Shaping a nanobody against a DUF7673 domain

How does a binder grip a surface that mixes greasy side chains with charges and exposed backbone? This site, on a DUF7673 domain-containing protein from Pseudomonadota, spans helices and loops. Its nonpolar groups gain from being covered, but its polar groups give up water when buried and need replacement partners.

Target: MQMTPRQSAAYRYLLNHALVHLTDTARAAGAILLNSYNDELPNTEFKIGRFRHFDSINRANVLTYLDWLGSAPGLYPPSSDMDKLKRAWMERGWF

Starting nanobody: DVQLQASGGGSVQAGGSLRLSCVASQNVLSGNLAGWYRQVPGSQRERVALIFEKLKYDAGSVEGRFTISRDNAKNSIYLQMNNLKPEDSAVYYCRAFGKGSYWGQGTQVTVSS

The predicted pose of the binder on its target:
């Protein structure tokens, strides 16, 4: 099932936030995306209690993204986007 | 099933060097996050080095003494270990992080003082 426009916007927001910023929330967004792509990637586990610390924009976008994830079990984020995020995490030492 | 084979371990005196090799049975190292881990009995595996494309990471615990590299034509990654210390003694494992992430069989490294 392809993303709706709202789901696509939520995904792109989270991806850009994770690529551009070094905050705890940006790291958490990156972890959610990477873990949803491949849950064996190191240090990408997201403790659900950390969700309490999201600002309202990131919270809404994560919920929208997770709705897509749960509704599209055979679909994955584009691997080219995940490669960008893997490069960023390697450079940051976050794996 | 993809098999990873780690080799090149052995016994060496402190200050010595070893080069570990990891060969995959299929092309699972190219384009994937891959790396080396080590484990002493009774402990969990410790991440030692990672490689993704040209980017490399090494753990602070190895103090810059180890260098990971990749040869895509040979479907292999390597760990060059220099200035070895007794605390580097462990079983070393390689792993690829594609879909269906893979562990290799370990190779024993023993460093005597």
């Amino acid at each position: 099932m392809q993303m709706t426009p709202r789901q696509s916007a939520a995904y792109r927001y989270l991806l850009n936030h994770a690529l551009v910023h070094l905050t705890d929330t940006a790291r958490a967004a990156g972890a959610i995306l990477l873990n949803s792509y491949n849950d064996e990637l190191p240090n990408t586990e997201f403790k659900i209690g950390r969700f309490r610390h999201f600002d309202s924009i990131n919270r809404a976008n994560v919920l929208t993204y997770l709705d897509w994830l749960g509704s599209a079990p055979g679909l994955y984020p584009p691997s080219s986007d995940m490669d960008k995020l893997k490069r960023a995490w390697m450079e940051r030492g976050w794996f | 099933d993809v098999q990873l084979q780690a080799s090149g371990g052995g016994s060496v005196q402190a200050g010595g060097s070893l080069r570990l090799s990891c060969v995959a049975s299929q092309n699972v190292l190219s384009g994937n996050l891959a790396g080396w881990y080590r484990q002493v009995p009774g402990s969990q595996r410790e991440r030692v080095a990672l490689i993704f494309e040209k980017l490399k990471y090494d753990a602070g615990s190895v103090e810059g003494r180890f260098t990971i590299s990749r040869d895509n034509a040979k479907n292999s990654i390597y760990l060059q270990m220099n200035n070895l210390k007794p605390e580097d003694s462990a079983v070393y494992y390689c792993r690829a992080f594609g879909k269906g992430s893979y562990w290799g069989q370990g190779t024993q490294v023993t460093v005597s003082s």

All structures and outcomes here are a model's predictions, unverified by experiment. Numbering runs sequentially along each chain, without an antibody scheme. Edited residues belong to the binder, and each design is made from the parent, the best design so far.

Q: Leu33 in CDR1 rests on the target's Pro42 and Phe95. In CDR2, Phe52 lies against target Asp83, Lys86, Arg87 and Met90, and Lys56 grazes Met90. Where is Leu33→Phe, Phe52→Ile and Lys56→Asn predicted to land relative to the parent?

A: Far below it. The model finds no reliable placement, so there are no new contacts to interpret. Reshaping two packing residues at once may spoil the fit.

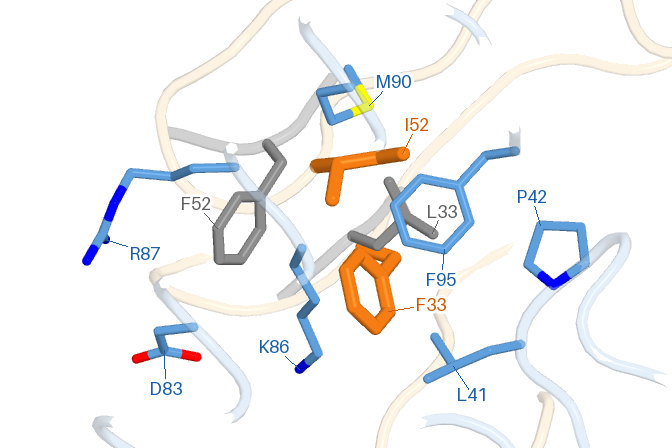
Phe52→Ile and Leu33→Phe laid onto the parent's pose near target Pro42, Met90 and Phe95, with old side chains gray, new ones orange and target residues blue. Here and below, any dashes link polar atoms that lie close in one sampled model; some don't hold up in repeat predictions, and the text doesn't count them.

Q: In CDR3, Phe97 touches target Pro42 and hydrogen-bonds through its backbone to Asn38, while Lys99 brushes Asn38 and Tyr76. Is Phe97→Trp with Lys99→Arg a predicted upgrade or downgrade?

A: An upgrade, and the new parent. Trp97 covers target Glu40, Leu41 and Pro42 and bonds to Glu40's backbone. Arg99 settles against Tyr37 and Tyr76, and binder Ser101 gains a bond to Asn38. The indole's hydrogen-bond donor and arginine's affinity for aromatic rings could both contribute.

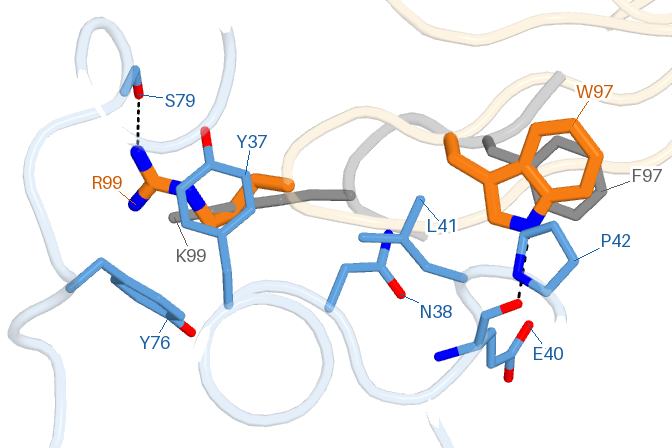
Phe97→Trp and Lys99→Arg with target Tyr37, Glu40, Leu41, Pro42 and Tyr76.

Q: Phe52 sits on the target helix, where Lys56 and Tyr57 only skim Met90. What is the predicted binding consequence of Phe52→Met, Lys56→Asp and Tyr57→Leu?

A: Reduced binding. Met52 keeps the same neighbours, Asp56 stays peripheral and Leu57 adds packing on target Met90 and Gly93. The contacts do not explain the loss, though a flexible chain may fit less snugly than a ring.

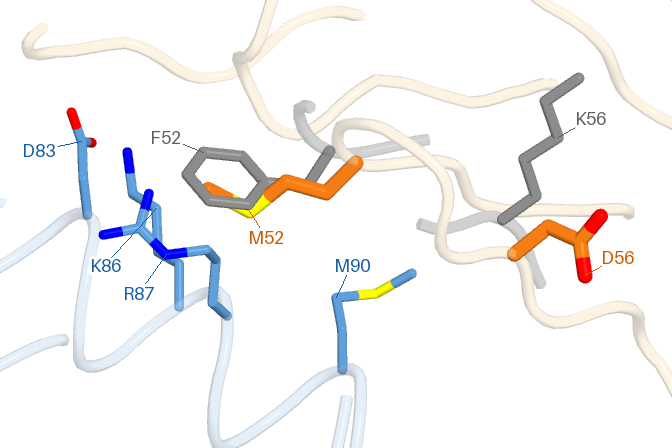
Phe52→Met and Lys56→Asp with target Asp83, Lys86, Arg87 and Met90.

Q: Gly31 in CDR1 grazes target Asp83, Ile51 in CDR2 grazes Met90, and Arg99 leans on Tyr37 and Tyr76. Up, down or flat: how does predicted binding move with Gly31→Arg, Ile51→Met and Arg99→Val?

A: Sharply down. Met51 remains marginal, and neither Arg31 nor Val99 holds a stable contact. Valine is probably too short to reach the tyrosines.

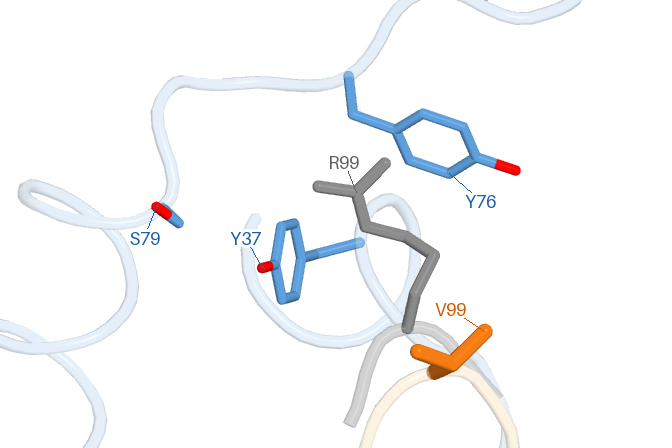
Arg99→Val with target Tyr37, Tyr76 and Ser79.

Q: Trp97 covers the target's Glu40–Pro42 loop, Gly98's backbone bonds to Asn38, and Ser101 bonds to Asn38 and Glu40. Could you assess whether Trp97→Leu, Gly98→Tyr and Ser101→Lys make a better or worse predicted binder?

A: A much worse one. Leu97 keeps Pro42 and makes a backbone bond to Asn38, but loses Glu40 and Leu41. Tyr98 hardly meets Asn38, and Lys101 touches Glu40 without serine's bonds. Opposite charge apparently cannot make up for the lost hydrogen bonds.

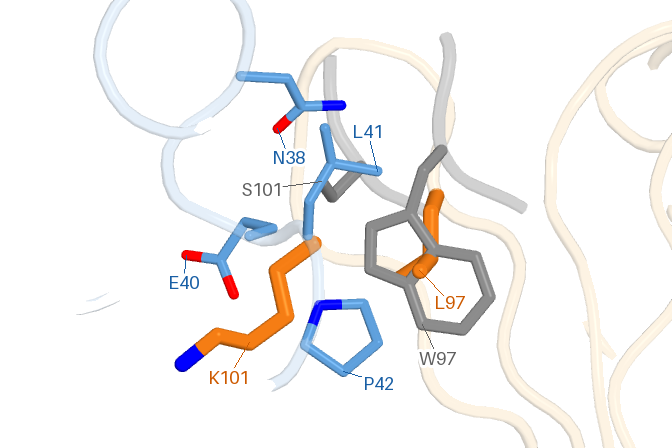
Trp97→Leu and Ser101→Lys with target Asn38, Glu40, Leu41 and Pro42.

Q: Gly31 skims target Asp83, Trp97 bonds to Glu40's backbone, and Gly98 holds Asn38. Relative to the parent, where does the model place Gly31→Asn, Trp97→Tyr and Gly98→Thr?

A: Below it. Asn31 finds no lasting partner, while Thr98 preserves the Asn38 bond. Tyr97 covers the same loop residues as tryptophan, but both it and Ser101 lack a bond to Glu40. Coverage alone seems insufficient here.

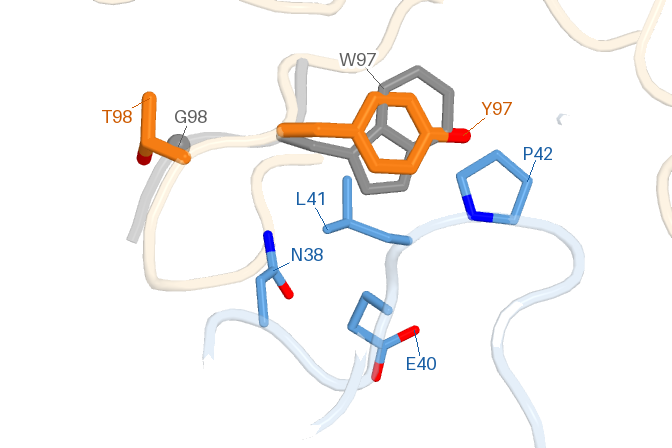
Trp97→Tyr and Gly98→Thr with target Asn38, Glu40, Leu41 and Pro42.

Q: Leu33 touches target Pro42 and Phe95, and Trp97 spans Glu40 to Pro42. For predicted binding, is Leu33→Ile with Trp97→Gln an upgrade or a downgrade?

A: A large downgrade. Ile33 retains only Phe95, and Gln97 only Pro42. Binder Arg99 also loses Tyr37, and Ser101 its Asn38 bond. The grip on the loop appears to loosen, though either edit could be responsible.

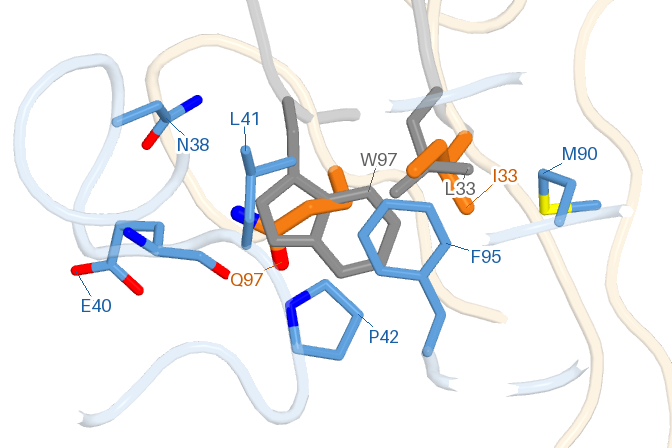
Trp97→Gln and Leu33→Ile with target Glu40, Leu41, Pro42 and Phe95.

Q: Ser30 in CDR1 has no stable contact, Tyr57 brushes target Met90, and Trp97 engages Glu40, Leu41 and Pro42. How would you summarise the expected effect of Ser30→Pro, Tyr57→Asn and Trp97→Gln?

A: Enhanced binding, so these edits carry forward. This time Gln97 bonds to Glu40's backbone and rests on Leu41. Binder Leu33 also reaches Leu41, and Gly31's backbone bonds to Lys86. Pro30 makes no stable contact and Asn57 is marginal, so any help is probably indirect, perhaps through proline stiffening CDR1. Glutamine's value evidently depends on the accompanying edits.

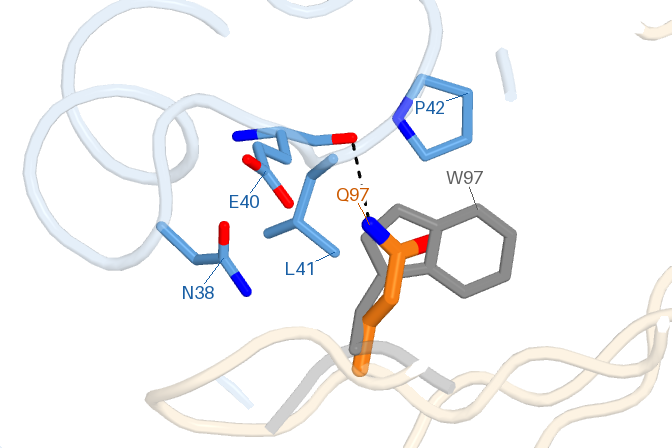
Trp97→Gln with target Asn38, Glu40, Leu41 and Pro42.

Q: Leu50 in CDR2 meets target Met90 and Phe95, Phe52 lies along the helix, and Arg99 touches Tyr76. Do Leu50→Phe, Phe52→Trp and Arg99→Ser send predicted binding up, down or flat?

A: Far down. No trustworthy complex emerges. Larger rings may crowd Met90 while serine gives up arginine's reach, but that is conjecture.

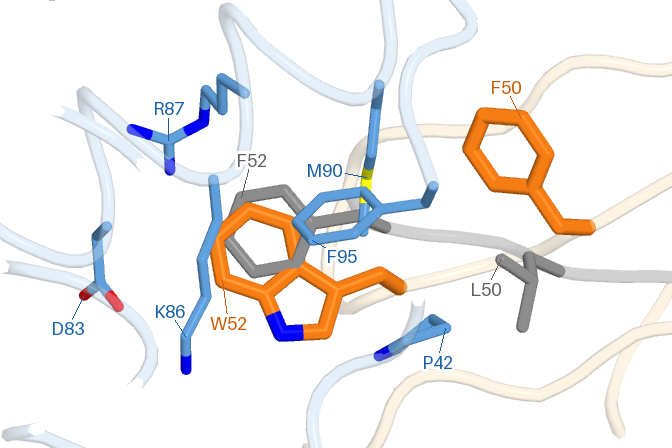
Phe52→Trp and Leu50→Phe with target Lys86, Arg87, Met90 and Phe95.

Q: Lys56 grazes target Met90, Gly100's backbone in CDR3 bonds to Asn38, and Ser101 bonds to Asn38 and Glu40. Would you expect a better or worse binder from Lys56→Val, Gly100→Met and Ser101→Leu?

A: The prediction is much worse. Val56 stays peripheral, Met100 loses contact, and Leu101 sits against Glu40 with no hydroxyl to offer. Binder Gly31 also loses its Lys86 bond. Placing grease against a carboxylate is a plausible cost.

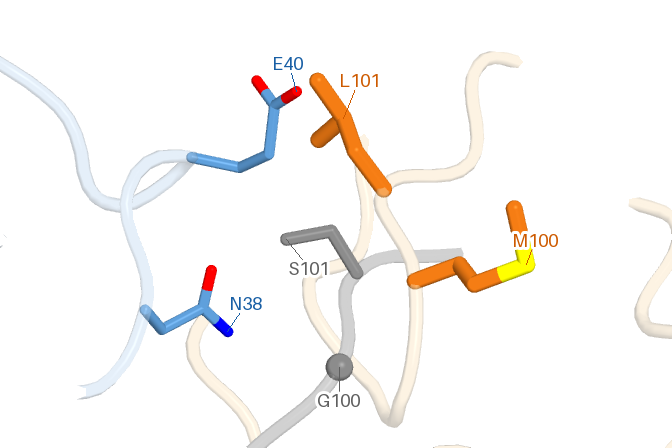
Ser101→Leu and Gly100→Met with target Asn38 and Glu40.

Q: Phe52 covers the helix from target Asp83 to Met90, Leu55 in CDR2 touches Arg87, Met90 and Glu91, and Gly100 bonds to Asn38. Where do Phe52→His, Leu55→Tyr and Gly100→Glu land against the parent in the model?

A: Below it. Tyr55 keeps leucine's partners, but His52 loses Asp83 and Glu100 only skims Asn38. The smaller, more polar ring may cover the helix less well, and Glu100 brings negative charge toward an already acidic loop.

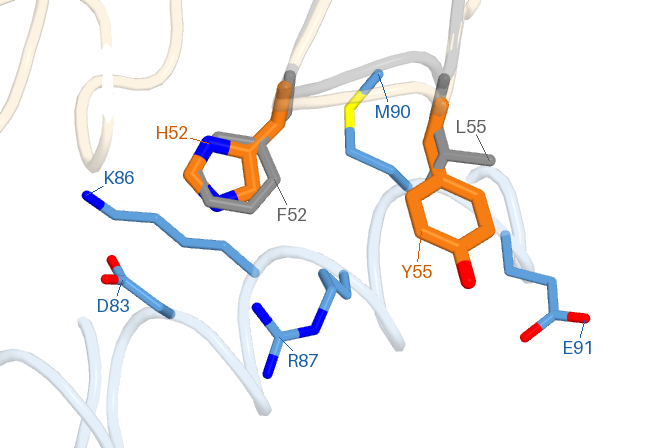
Phe52→His and Leu55→Tyr with target Asp83, Arg87, Met90 and Glu91.

Q: Leu55 lies on target Arg87, Met90 and Glu91, Lys56 brushes Met90, and Arg99 rests on Tyr76. Are Leu55→Gly, Lys56→Arg and Arg99→Thr a computed upgrade or downgrade?

A: A steep downgrade. Gly55 has no side chain to cover the helix, Arg56 stays marginal, and Thr99 merely grazes Tyr37 and Asn38. Lost packing at both patches is the likely cause.

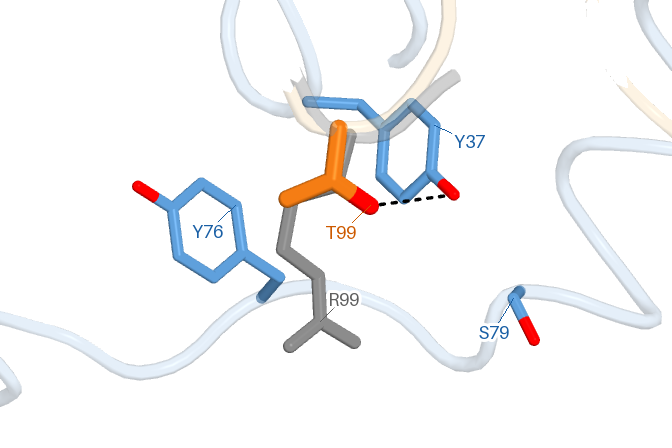
Arg99→Thr with target Tyr37, Tyr76 and Ser79.

Q: Ala34 in CDR1 has no stable target contact, Leu55 meets Arg87, Met90 and Glu91, and Gly100 bonds to Asn38. What binding consequence is predicted for Ala34→Met, Leu55→Ile and Gly100→Arg?

A: Enhanced binding, making this the parent. Ile55 keeps the same partners, Met34 has no stable contact, and Arg100 gives up the Asn38 bond, so the contacts do not explain the gain. Better internal packing or positive charge near the acidic loop might contribute.

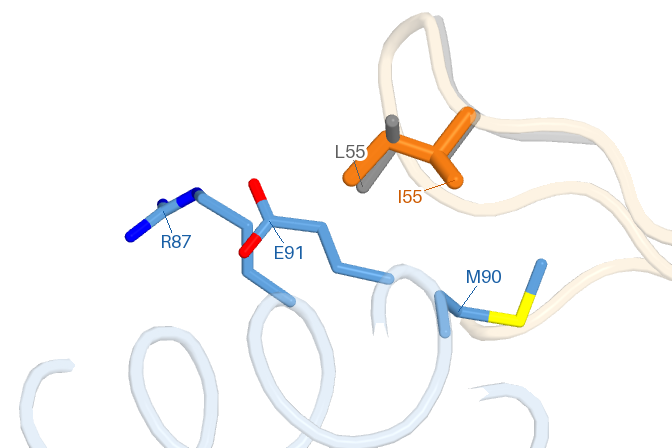
Leu55→Ile with target Arg87, Met90 and Glu91.

Q: Ile51 skims target Met90, Phe52 covers the helix, and neighbouring Glu53 forms a salt bridge with Arg87. Is predicted binding up, down or flat after Ile51→Trp, Phe52→Arg and Glu53→Gln?

A: Far down. Trp51 remains marginal, Arg52 only brushes Met90, Gly93 and Phe95, and Gln53 cannot form the salt bridge. Binder Arg47 loses its bond to Phe95's backbone. The added positive charge probably suits target Lys86 and Arg87 poorly.

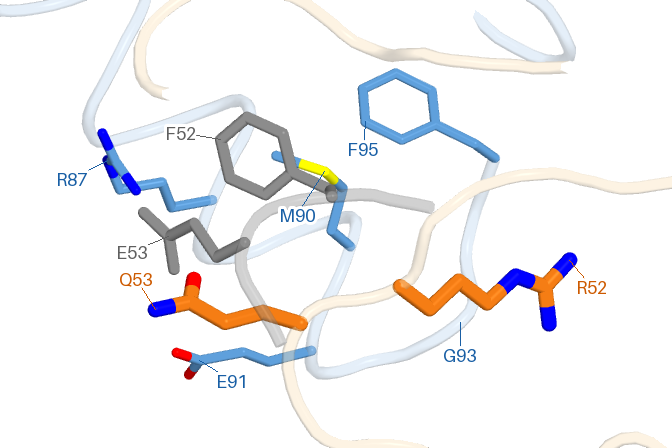
Phe52→Arg and Glu53→Gln near target Arg87, Met90 and Phe95, with the parent laid onto the new pose.

Q: Arg99 lies against target Tyr37 and Tyr76, and Ser101 bonds to Asn38 and Glu40. In your assessment, do Arg99→Lys and Ser101→His give a better or worse modelled binder?

A: A far worse one. Lys99 still touches both tyrosines and His101 still bonds to Asn38, but the Glu40 bond disappears. That loss may matter, as may trading arginine's flat guanidinium for an amine.

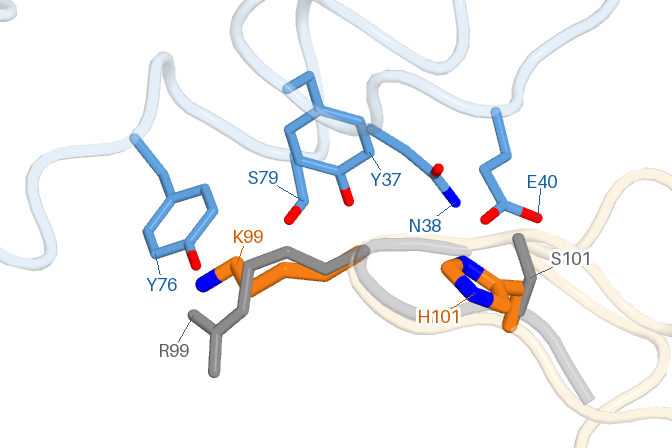
Arg99→Lys and Ser101→His with target Tyr37, Asn38, Glu40 and Tyr76.

Q: Leu50 rests on target Met90, while Gln97 bonds to Glu40's backbone and touches Leu41. Where is Leu50→Phe with Gln97→Lys expected to land relative to the parent?

A: Far below it. The binder shifts: Phe50 only grazes Pro42, Lys97 bonds to Asn38 and lies against Glu40, and Leu33 leaves Pro42, Met90 and Phe95. A new salt bridge from binder Arg47 to Glu40 apparently cannot repay the lost nonpolar packing.

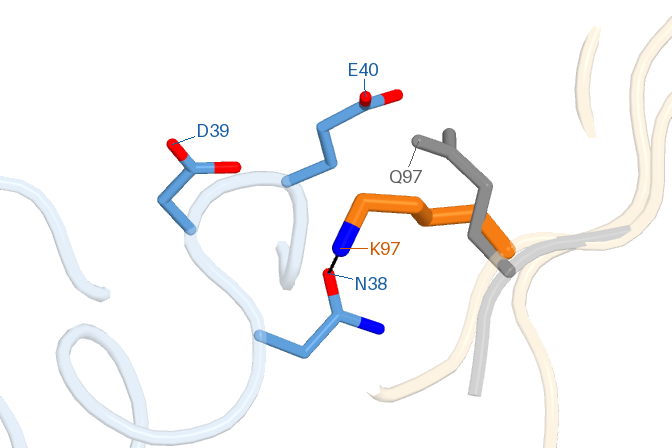
Gln97→Lys near target Asn38, Asp39 and Glu40, with the parent laid onto the new pose.

The best design carries Ser30→Pro, Ala34→Met, Leu55→Ile, Tyr57→Asn, Phe97→Gln, Lys99→Arg and Gly100→Arg. It is predicted to bind far better than the start, with a confidently modelled interface.

Final nanobody: DVQLQASGGGSVQAGGSLRLSCVASQNVLPGNLMGWYRQVPGSQRERVALIFEKIKNDAGSVEGRFTISRDNAKNSIYLQMNNLKPEDSAVYYCRAQGRRSYWGQGTQVTVSS

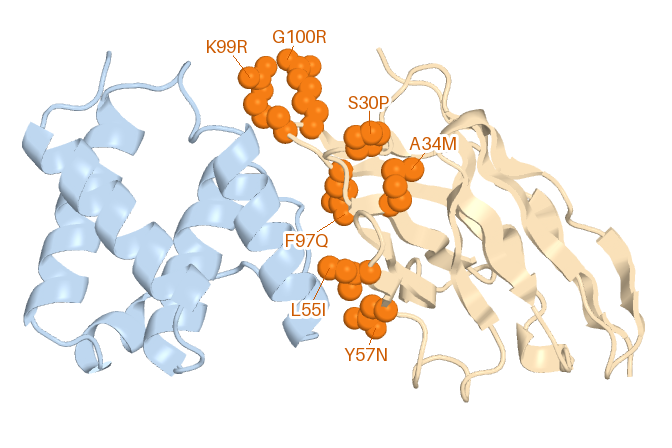
The final complex, with the target pale blue, the binder pale orange and side chains that differ from the start as orange spheres.

Because the edits come in groups, preferences at single positions are inferences. Around target Met90, the predictions favor nonpolar cover from binder Leu33, Leu50, Phe52 and leucine or isoleucine at 55. Glu53 pairs with target Arg87, framework Arg47 bonds to Phe95's backbone, and Gly31's backbone bonds to Lys86.

At the target's Asn38–Pro42 loop, they favor well-placed polar partners: Arg95 for a salt bridge with Glu40, tryptophan or, in the right context, glutamine at 97 for Glu40's backbone, Gly98 for Asn38, and a small hydroxyl at 101 for both. Arg99 suits target Tyr37 and Tyr76. The predictions argue against replacing Phe52 or Arg99, enlarging Leu50 or Ser101, removing the side chain at 55, or trading away the hydrogen bonds to Glu40.